The binder covered a surface made almost entirely of loops on the disintegrin domain of agkistin, a zinc metalloproteinase-disintegrin from Gloydius halys. This surface ran from a tyrosine-bearing stretch near the N terminus, past a short helical turn, to an arginine-rich loop toward the C terminus.

Target sequence: PPVCGNYYLEVGEDCDCGPPANCQNPCCDAATCRLTPGSQCAEGLCCEQCSFMKEGTVCRIARGDDLDDYCNGISAGCPRNPSHA

Starting design, a helical minibinder of 93 residues: PISKKTQRRNKRVLRRMDRKFEKKLRKKKYRKLRKDKKFQKAIKKFENHLENLEKMKLSEAELKQMFLGLVHQLVRDFPELEEIYEKLKKEIA

Computed backbone of the complex, before any changes:
Amino acid sequence: PPVCGNYYLEVGEDCDCGPPANCQNPCCDAATCRLTPGSQCAEGLCCEQCSFMKEGTVCRIARGDDLDDYCNGISAGCPRNPSHA
Amino acid sequence: PISKKTQRRNKRVLRRMDRKFEKKLRKKKYRKLRKDKKFQKAIKKFENHLENLEKMKLSEAELKQMFLGLVHQLVRDFPELEEIYEKLKKEIA
């Protein structure tokens, strides 16, 4: 079974903020590893103030030959755009 | 509160692992990542968590597990670090 409080986001957990004493993230209930009430997300480059950032927000600046990456408005992660889009 | 002797042990164990991480991160392929403002902010949070772990009563095995967990959290936002995480997992475990 998943272990809550070890910094690993495991299947069945919404988030993992480590030991409750070390958690400074109000979006994650460190004792249960669930999002706090009203939160859409707890972490990620496209998560701000417990909510998904707006679609089109730059979340990763281009490095080398690829393009900037943009939030999709429905997830906390920063998707990777294909090179030479 | 934990003794200063225990805190020094914790710092030694964590710093050993962190030096391995830093050495891998200094490679040329990560140069642009190291300059990314969001990455720099994430590294600052990572270091703050390490400082907090120094003050906890944890076994060496627990320190290793939590260090790897913190590195794994970085990979979720910065997937180019997956190679580093896999190498650290083998070297530390």
């Amino acid at each position: 079974p998943p272990v809550c409080g070890n910094y690993y986001l495991e299947v069945g957990e919404d988030c993992d903020c480590g030991p409750p004493a070390n958690c400074q993230n109000p979006c994650c209930d460190a004792a249960t590893c669930r999002l706090t009430p009203g939160s859409q997300c707890a972490e990620g480059l496209c998560c701000e103030q417990c909510s998904f950032m707006k679609e089109g927000t730059v979340c990763r600046i281009a490095r080398g030959d690829d393009l900037d990456d943009y939030c999709n408005g429905i997830s906390a992660g920063c998707p990777r755009n294909p090179s030479h889009a | 509160p934990i003794s200063k002797k225990t805190q020094r042990r914790n710092k030694r164990v964590l710093r050993r692992m962190d030096r391995k991480f830093e050495k891998k991160l200094r490679k040329k392929k990560y140069r642009k990542l190291r300059k990314d403002k969001k990455f720099q902010k994430a590294i600052k949070k990572f270091e703050n968590h390490l400082e907090n772990l120094e003050k906890m009563k944890l076994s060496e095995a627990e320190l290793k597990q939590m260090f790897l967990g913190l590195v794994h959290q970085l990979v979720r936002d910065f997937p180019e670090l997956e190679e580093i995480y896999e190498k650290l997992k083998k070297e530390i475990a």

All structures and outcomes here were computed, and none was checked by experiment. Each design was made from, and compared with, the best one up to that point, called the reference.

## Design 1: K32N and Y85R

K32N in helix 2 was paired with Y85R in helix 5. The starting design had no reliable placement on the target, so neither old residue had assignable contacts. The variant showed essentially unchanged predicted binding. N32 lay against the target's R63 and R85 grazed its Y8, apparently too little to matter. Neither mutation was kept.

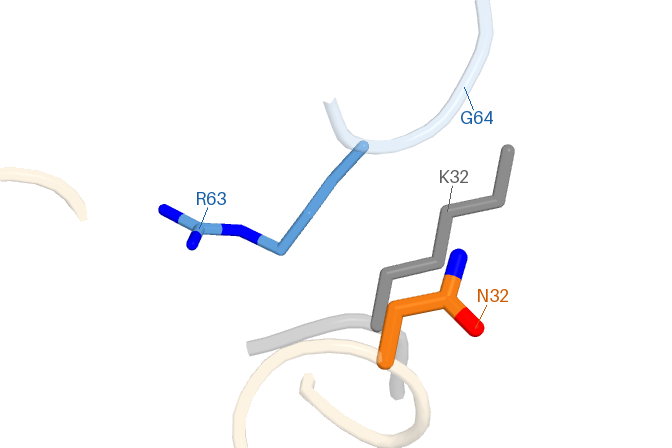
K32N near the target's R63 and G64, with the old side chain in gray, the new one in orange and target residues in blue. These views use one predicted model apiece and draw its polar contacts as dashes; the text counts only contacts that most of the models share.

## Design 2: D36A and L70V

D36A removed a charge from a loop, and L70V shortened a side chain in helix 4, again with no known contacts to start from. My read of the prediction was a probable loss in affinity. The variant could not be placed reliably either, so contacts offered no explanation. The starting design remained the reference.

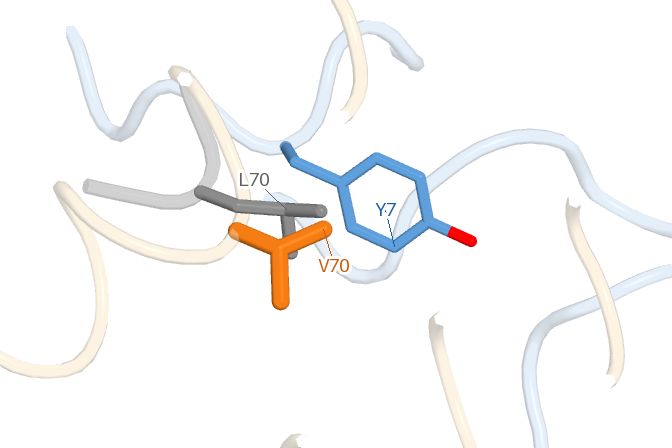
L70V beside the target's Y7.

## Design 3: N52G

N52G removed a side chain from helix 3 of the still unplaced binder. After this mutation, the binder was predicted to bind more tightly. It now settled on the target, with G52 just brushing the target's N22. Glycine usually destabilizes a helix, but here it may have made room for helix 3 to approach the target. This design became the reference.

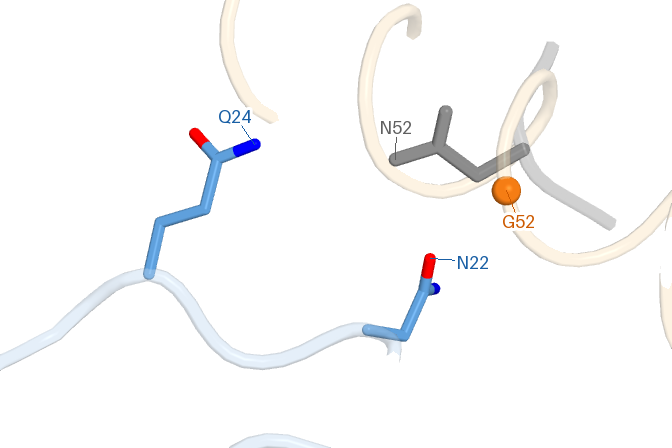
N52G near the target's N22 and Q24.

## Design 4: L70W and Q73M

L70W and Q73M both altered helix 4. L70 and Q73 had packed against the target's Y7, and Q73 had also hydrogen-bonded to the backbone of Y7 and D16. The pair was predicted to make the binder far less potent than the reference, and no dependable binding mode remained. Tryptophan may have crowded Y7, and methionine could not replace the glutamine's hydrogen bonds. Either could have been responsible, and both were dropped.

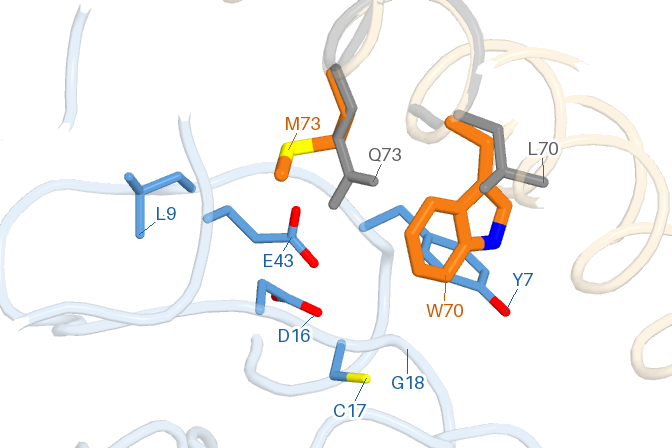
L70W and Q73M overlaid on the reference pose, with the target's Y7, L9, D16 and E43.

## Design 5: G52N, M66N and Q73K

G52N restored the asparagine near the target's N22, while M66N and Q73K changed helix 4. M66 had rested on the target's N6, Y7 and P19, and Q73 had held the backbone of Y7 and D16. The variant showed greatly reduced predicted binding and lost its defined position. Undoing design 3 and putting a short polar residue on a hydrophobic patch were both plausible causes. None of the mutations was retained.

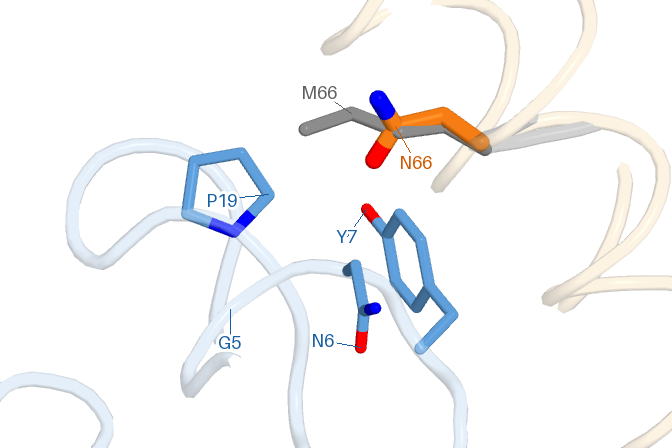
M66N overlaid on the reference pose, with the target's G5, N6, Y7 and P19.

## Design 6: L68R

L68R replaced a helix 4 leucine that only skimmed the target's Y8. I read the computed result as probably no real difference in affinity. R68 made no persistent contact, suggesting that this position lay at the margin of the interface. The reference stood.

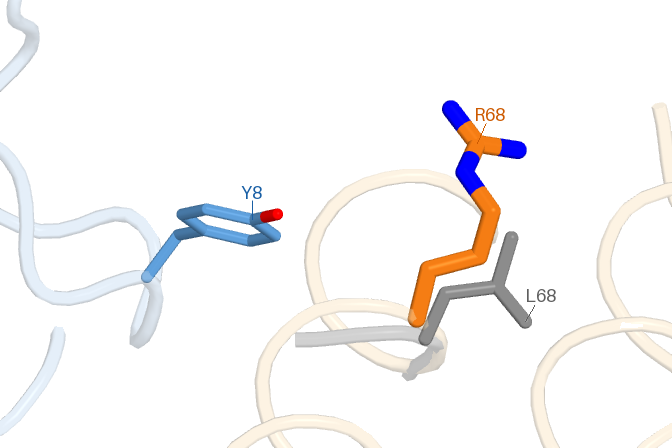
L68R near the target's Y8.

## Design 7: H49T and D77V

H49T fell in helix 3 and D77V in helix 4. H49 had packed on the target's Y7 and hydrogen-bonded to both Y7 and N22, with backbone atoms also joining it to N22. D77 had lain against G44 and L45, with its backbone bonded to the target's R60. After these mutations, the binder was expected to bind much more loosely, and it could no longer be placed with confidence. Threonine was probably too short to bridge Y7 and N22, although valine may also have disturbed the end of helix 4. Both were discarded.

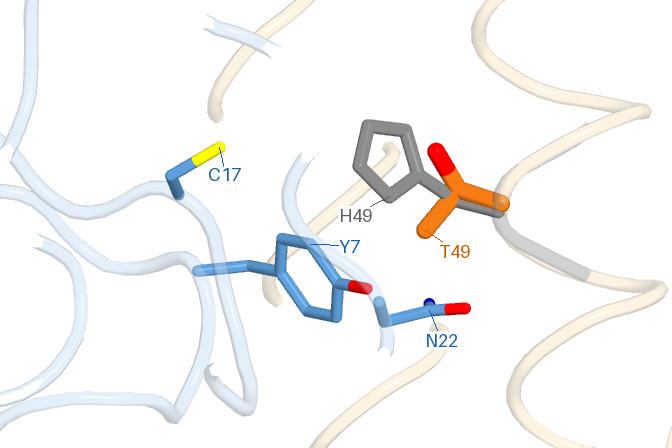
H49T overlaid on the reference pose, with the target's Y7, C17 and N22.

## Design 8: K32L and Q65E

K32L changed a helix 2 residue with no lasting target contact, and Q65E changed a helix 4 residue that lightly touched the target's N6 and Y8. According to the prediction, the pair may have made the binder more potent. L32 packed on the target's R63, while E65 packed against N6 and hydrogen-bonded to it. Leucine suits the aliphatic stem of an arginine, and a carboxylate readily accepts a hydrogen bond from an amide, so either may have helped. Both entered the reference.

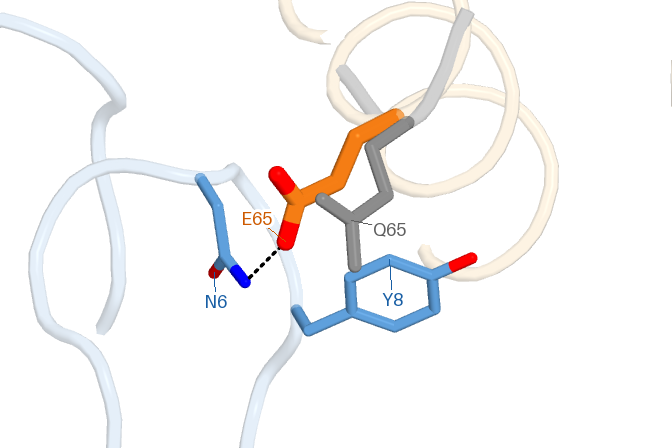
Q65E beside the target's N6 and Y8.

## Design 9: M56T and Q73K

M56T shortened a loop residue that packed on the target's P19, and Q73K replaced the glutamine bonded to the backbone of Y7 and D16. The variant showed reduced predicted binding. T56 no longer held on to the target. K73 still packed on Y7 and bonded to the D16 backbone, but traded the Y7 hydrogen bond for a salt bridge with the target's E43. Elsewhere, binder M66 gained contact with G5, and E65 lost its hydrogen bond to N6. Uncovering P19 was a possible cause, and the reference was kept.

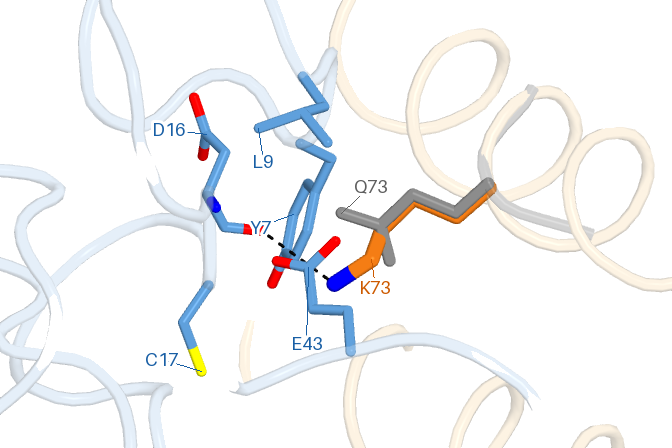
Q73K in the M56T variant, with the target's Y7, L9, D16 and E43.

## Design 10: Q73K

Q73K was next made alone, again replacing the glutamine that met the target's Y7 and D16. My reading was that predicted affinity probably did not change. K73 made the same contacts as in design 9, so the E43 salt bridge may simply have offset the lost hydrogen bond. This pointed to M56T as the source of that design's decline. The reference did not change.

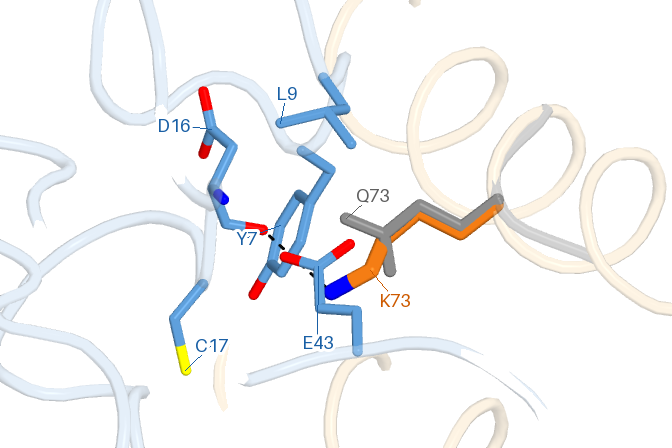
Q73K with the target's Y7, L9, D16 and E43.

## Design 11: F39V and Q73K

F39V, at a helix 3 position without a stable target contact, was combined with Q73K at the Y7 and D16 site. With both, the binder was predicted to bind more tightly. K73 repeated its earlier contacts and V39 grazed the target's R63, while binder K38 lost contact with L45 and D77 with G44. Since Q73K alone had been neutral, F39V appeared to make the difference, at least alongside K73, though the contacts did not show why. Both mutations were carried forward.

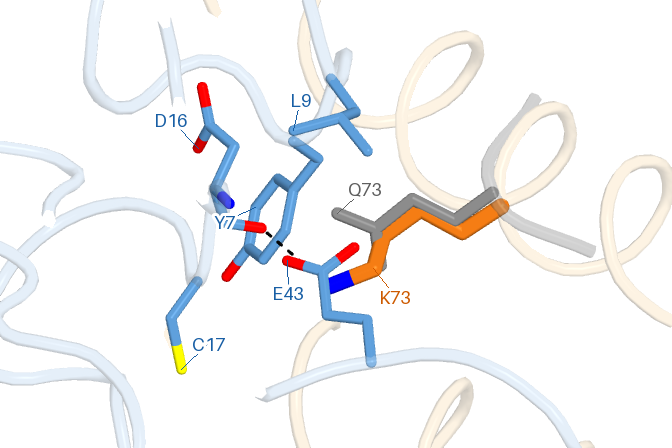
Q73K in the F39V variant, with the target's Y7, L9, D16 and E43.

## Design 12: K57P and E80D

K57P changed a loop residue that did not steadily touch the target, and E80D shortened a helix 5 residue salt-bridged to the target's R63. The pair was predicted to leave the binder about as potent as the reference. P57 also stayed clear of the target, and D80 kept the salt bridge, suggesting that either acid could reach R63. Neither mutation was adopted here.

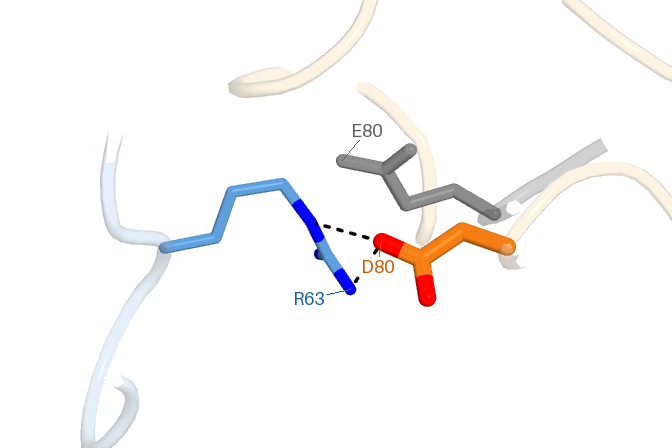
E80D beside the target's R63.

## Design 13: D36S and K38R

D36S removed a loop carboxylate that packed and formed a salt bridge with the target's R63. K38R changed a helix 3 residue in slight contact with V58 and C59. The variant showed weaker predicted binding. R38 packed on C59 and hydrogen-bonded to the backbone of V58 and C59, but S36 and binder L33 both lost R63. The loosened hold on that arginine probably outweighed the new bonds, and both mutations were set aside.

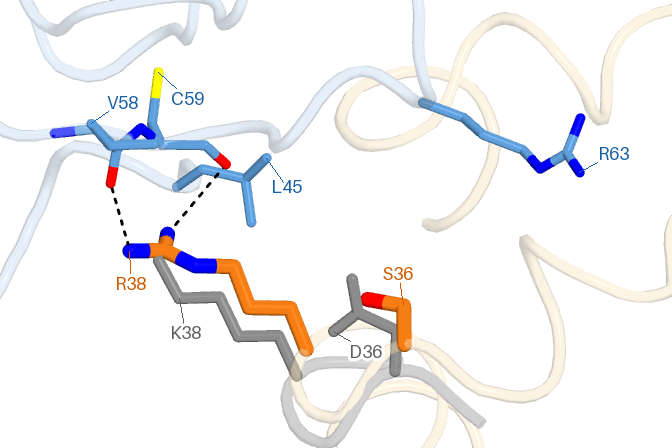
D36S and K38R with the target's L45, V58, C59 and R63.

## Design 14: H49N and G52N

H49N replaced the histidine linking the target's Y7 and N22, and G52N replaced the glycine brushing N22. I took the prediction as a probable loss in affinity. N49 packed on Y7 but made none of the histidine's hydrogen bonds, and N52 pressed against N22. Binder L53 also lost P19, and P79 lost the target's R80. The missing bonds, a nudge from the restored side chain, or both could account for this. The reference kept H49 and G52.

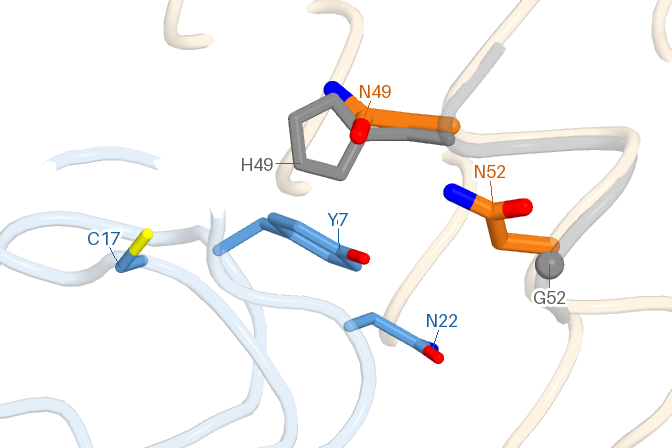
H49N and G52N with the target's Y7, C17 and N22.

## Design 15: L70M and H72S

L70M and H72S changed helix 4 residues that packed on the target's Y7 and Y8, respectively. Afterward, the binder was expected to bind more tightly. M70 and S72 kept the same partners, so the contacts did not explain the gain. Flexible methionine may have fitted the tyrosine ring better, or serine may have eased crowding at Y8. Both joined the reference.

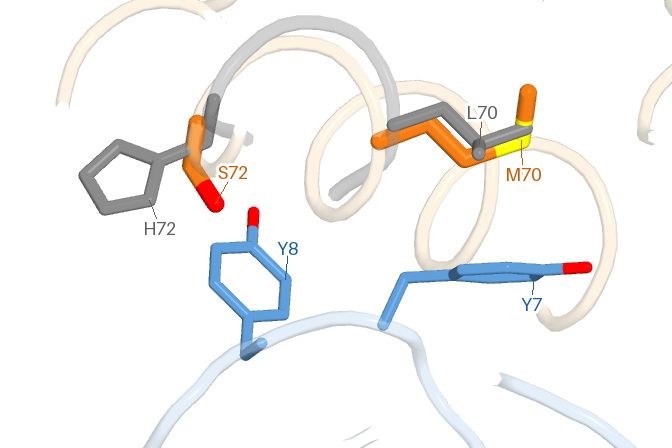
L70M and H72S beside the target's Y7 and Y8.

## Design 16: L33A, F46I and E80D

L33A trimmed a helix 2 residue packed on the target's R63, and F46I changed a helix 3 residue with no consistent target contact. E80D shortened the acid that packed and paired with R63. In the model, these mutations appeared to make the binder more potent. A33 only grazed R63, I46 stayed off the target, D80 kept the glutamate's contacts, and binder K73 gained packing on L9. E80D had brought no gain in design 12, so a subtle repacking through the other mutations was possible, but unproven. All three were carried forward.

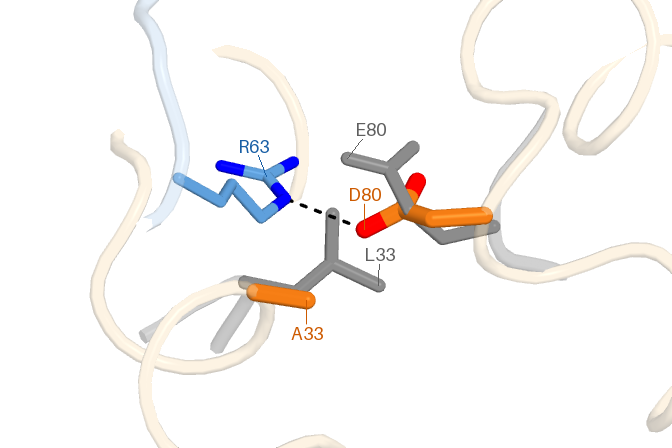
L33A and E80D around the target's R63.

## Design 17: H49S, L53W and G69I

H49S replaced the histidine bonded to the target's Y7 and N22, and L53W enlarged a helix 3 residue packed on Y7 and P19. G69I added a side chain where helix 4 passed close to N6, Y7 and Y8. The variant showed sharply reduced predicted binding, with no trustworthy placement. Lost hydrogen bonds and added bulk around Y7 were likely reasons, but could not be separated. None was kept.

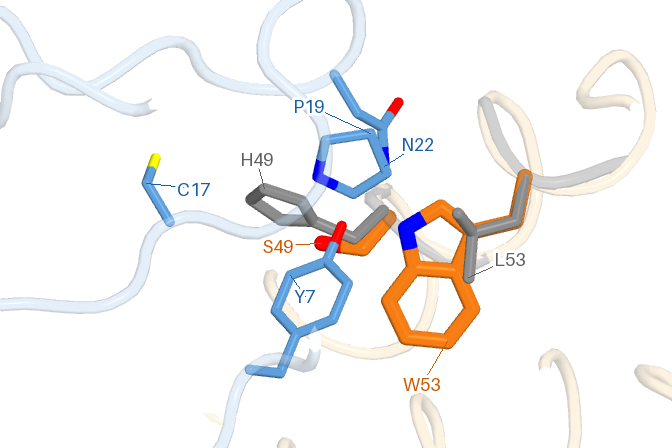
H49S and L53W overlaid on the reference pose, with the target's Y7, P19 and N22.

## Design 18: M56T and M70L

M56T shortened the methionine now covering the target's P19 and N22, and M70L restored leucine against Y7. My read of the model was a probable large loss in affinity. L70 still packed on Y7, but T56 again lost its hold. Binder E65 came away from N6, and K73 from L9. The echo of design 9 suggested that M56 helped seat this edge of the interface, although reversing L70M may have added to the loss. Both were rejected.

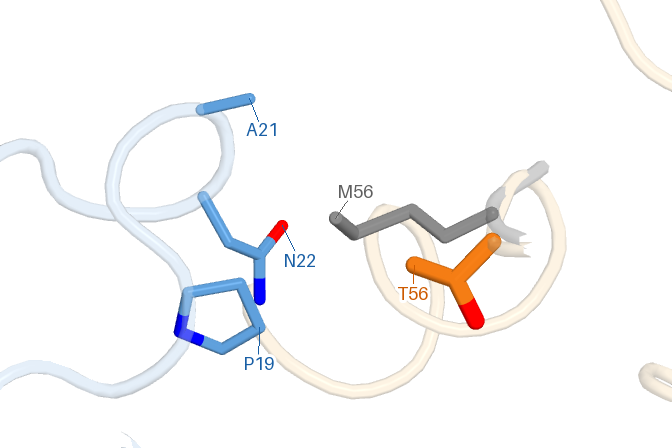
M56T near the target's P19, A21 and N22.

## What the predictions favored

Design 16 was the best overall, with a confidently modelled interface and far better predicted binding than the start. It carried K32L, L33A, F39V, F46I, N52G, Q65E, L70M, H72S, Q73K and E80D.

Final sequence: PISKKTQRRNKRVLRRMDRKFEKKLRKKKYRLARKDKKVQKAIKKIENHLEGLEKMKLSEAELKEMFLGMVSKLVRDFPDLEEIYEKLKKEIA

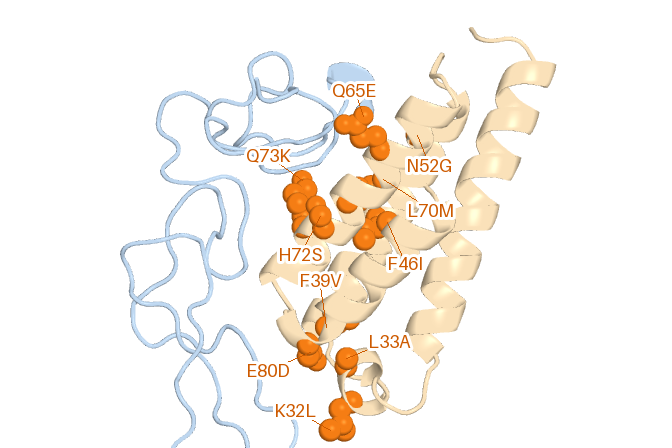
The final complex, with the target in pale blue, the binder in pale orange and the side chains that differ from the start as orange spheres.

The predictions favored a close, largely hydrophobic fit around the target's Y7 and P19, supplied by binder L53, M56, M66 and M70. Beside it, they favored histidine at binder position 49 to hydrogen-bond with Y7 and N22, and glycine at 52. Position 73 suited a long hydrogen-bond donor that could reach the D16 backbone, whether glutamine or lysine. Binder E65 bonded to N6, S72 and Y85 met Y8, and R76 bonded to the L9 backbone.

At the other end, the favored designs surrounded the target's R63 with a leucine at binder position 32, an aspartate at 36 and either acid at 80. Binder D77, F78 and P79 covered the nearby L45, R60 and R80.

The predictions argued against replacing H49, shortening M56 or M66, removing the charge at 36, and adding bulk at 53, 69 or 70. Those warnings came from combined mutations, so they were firmest for H49 and M56, where every design that replaced either residue was predicted to bind more weakly.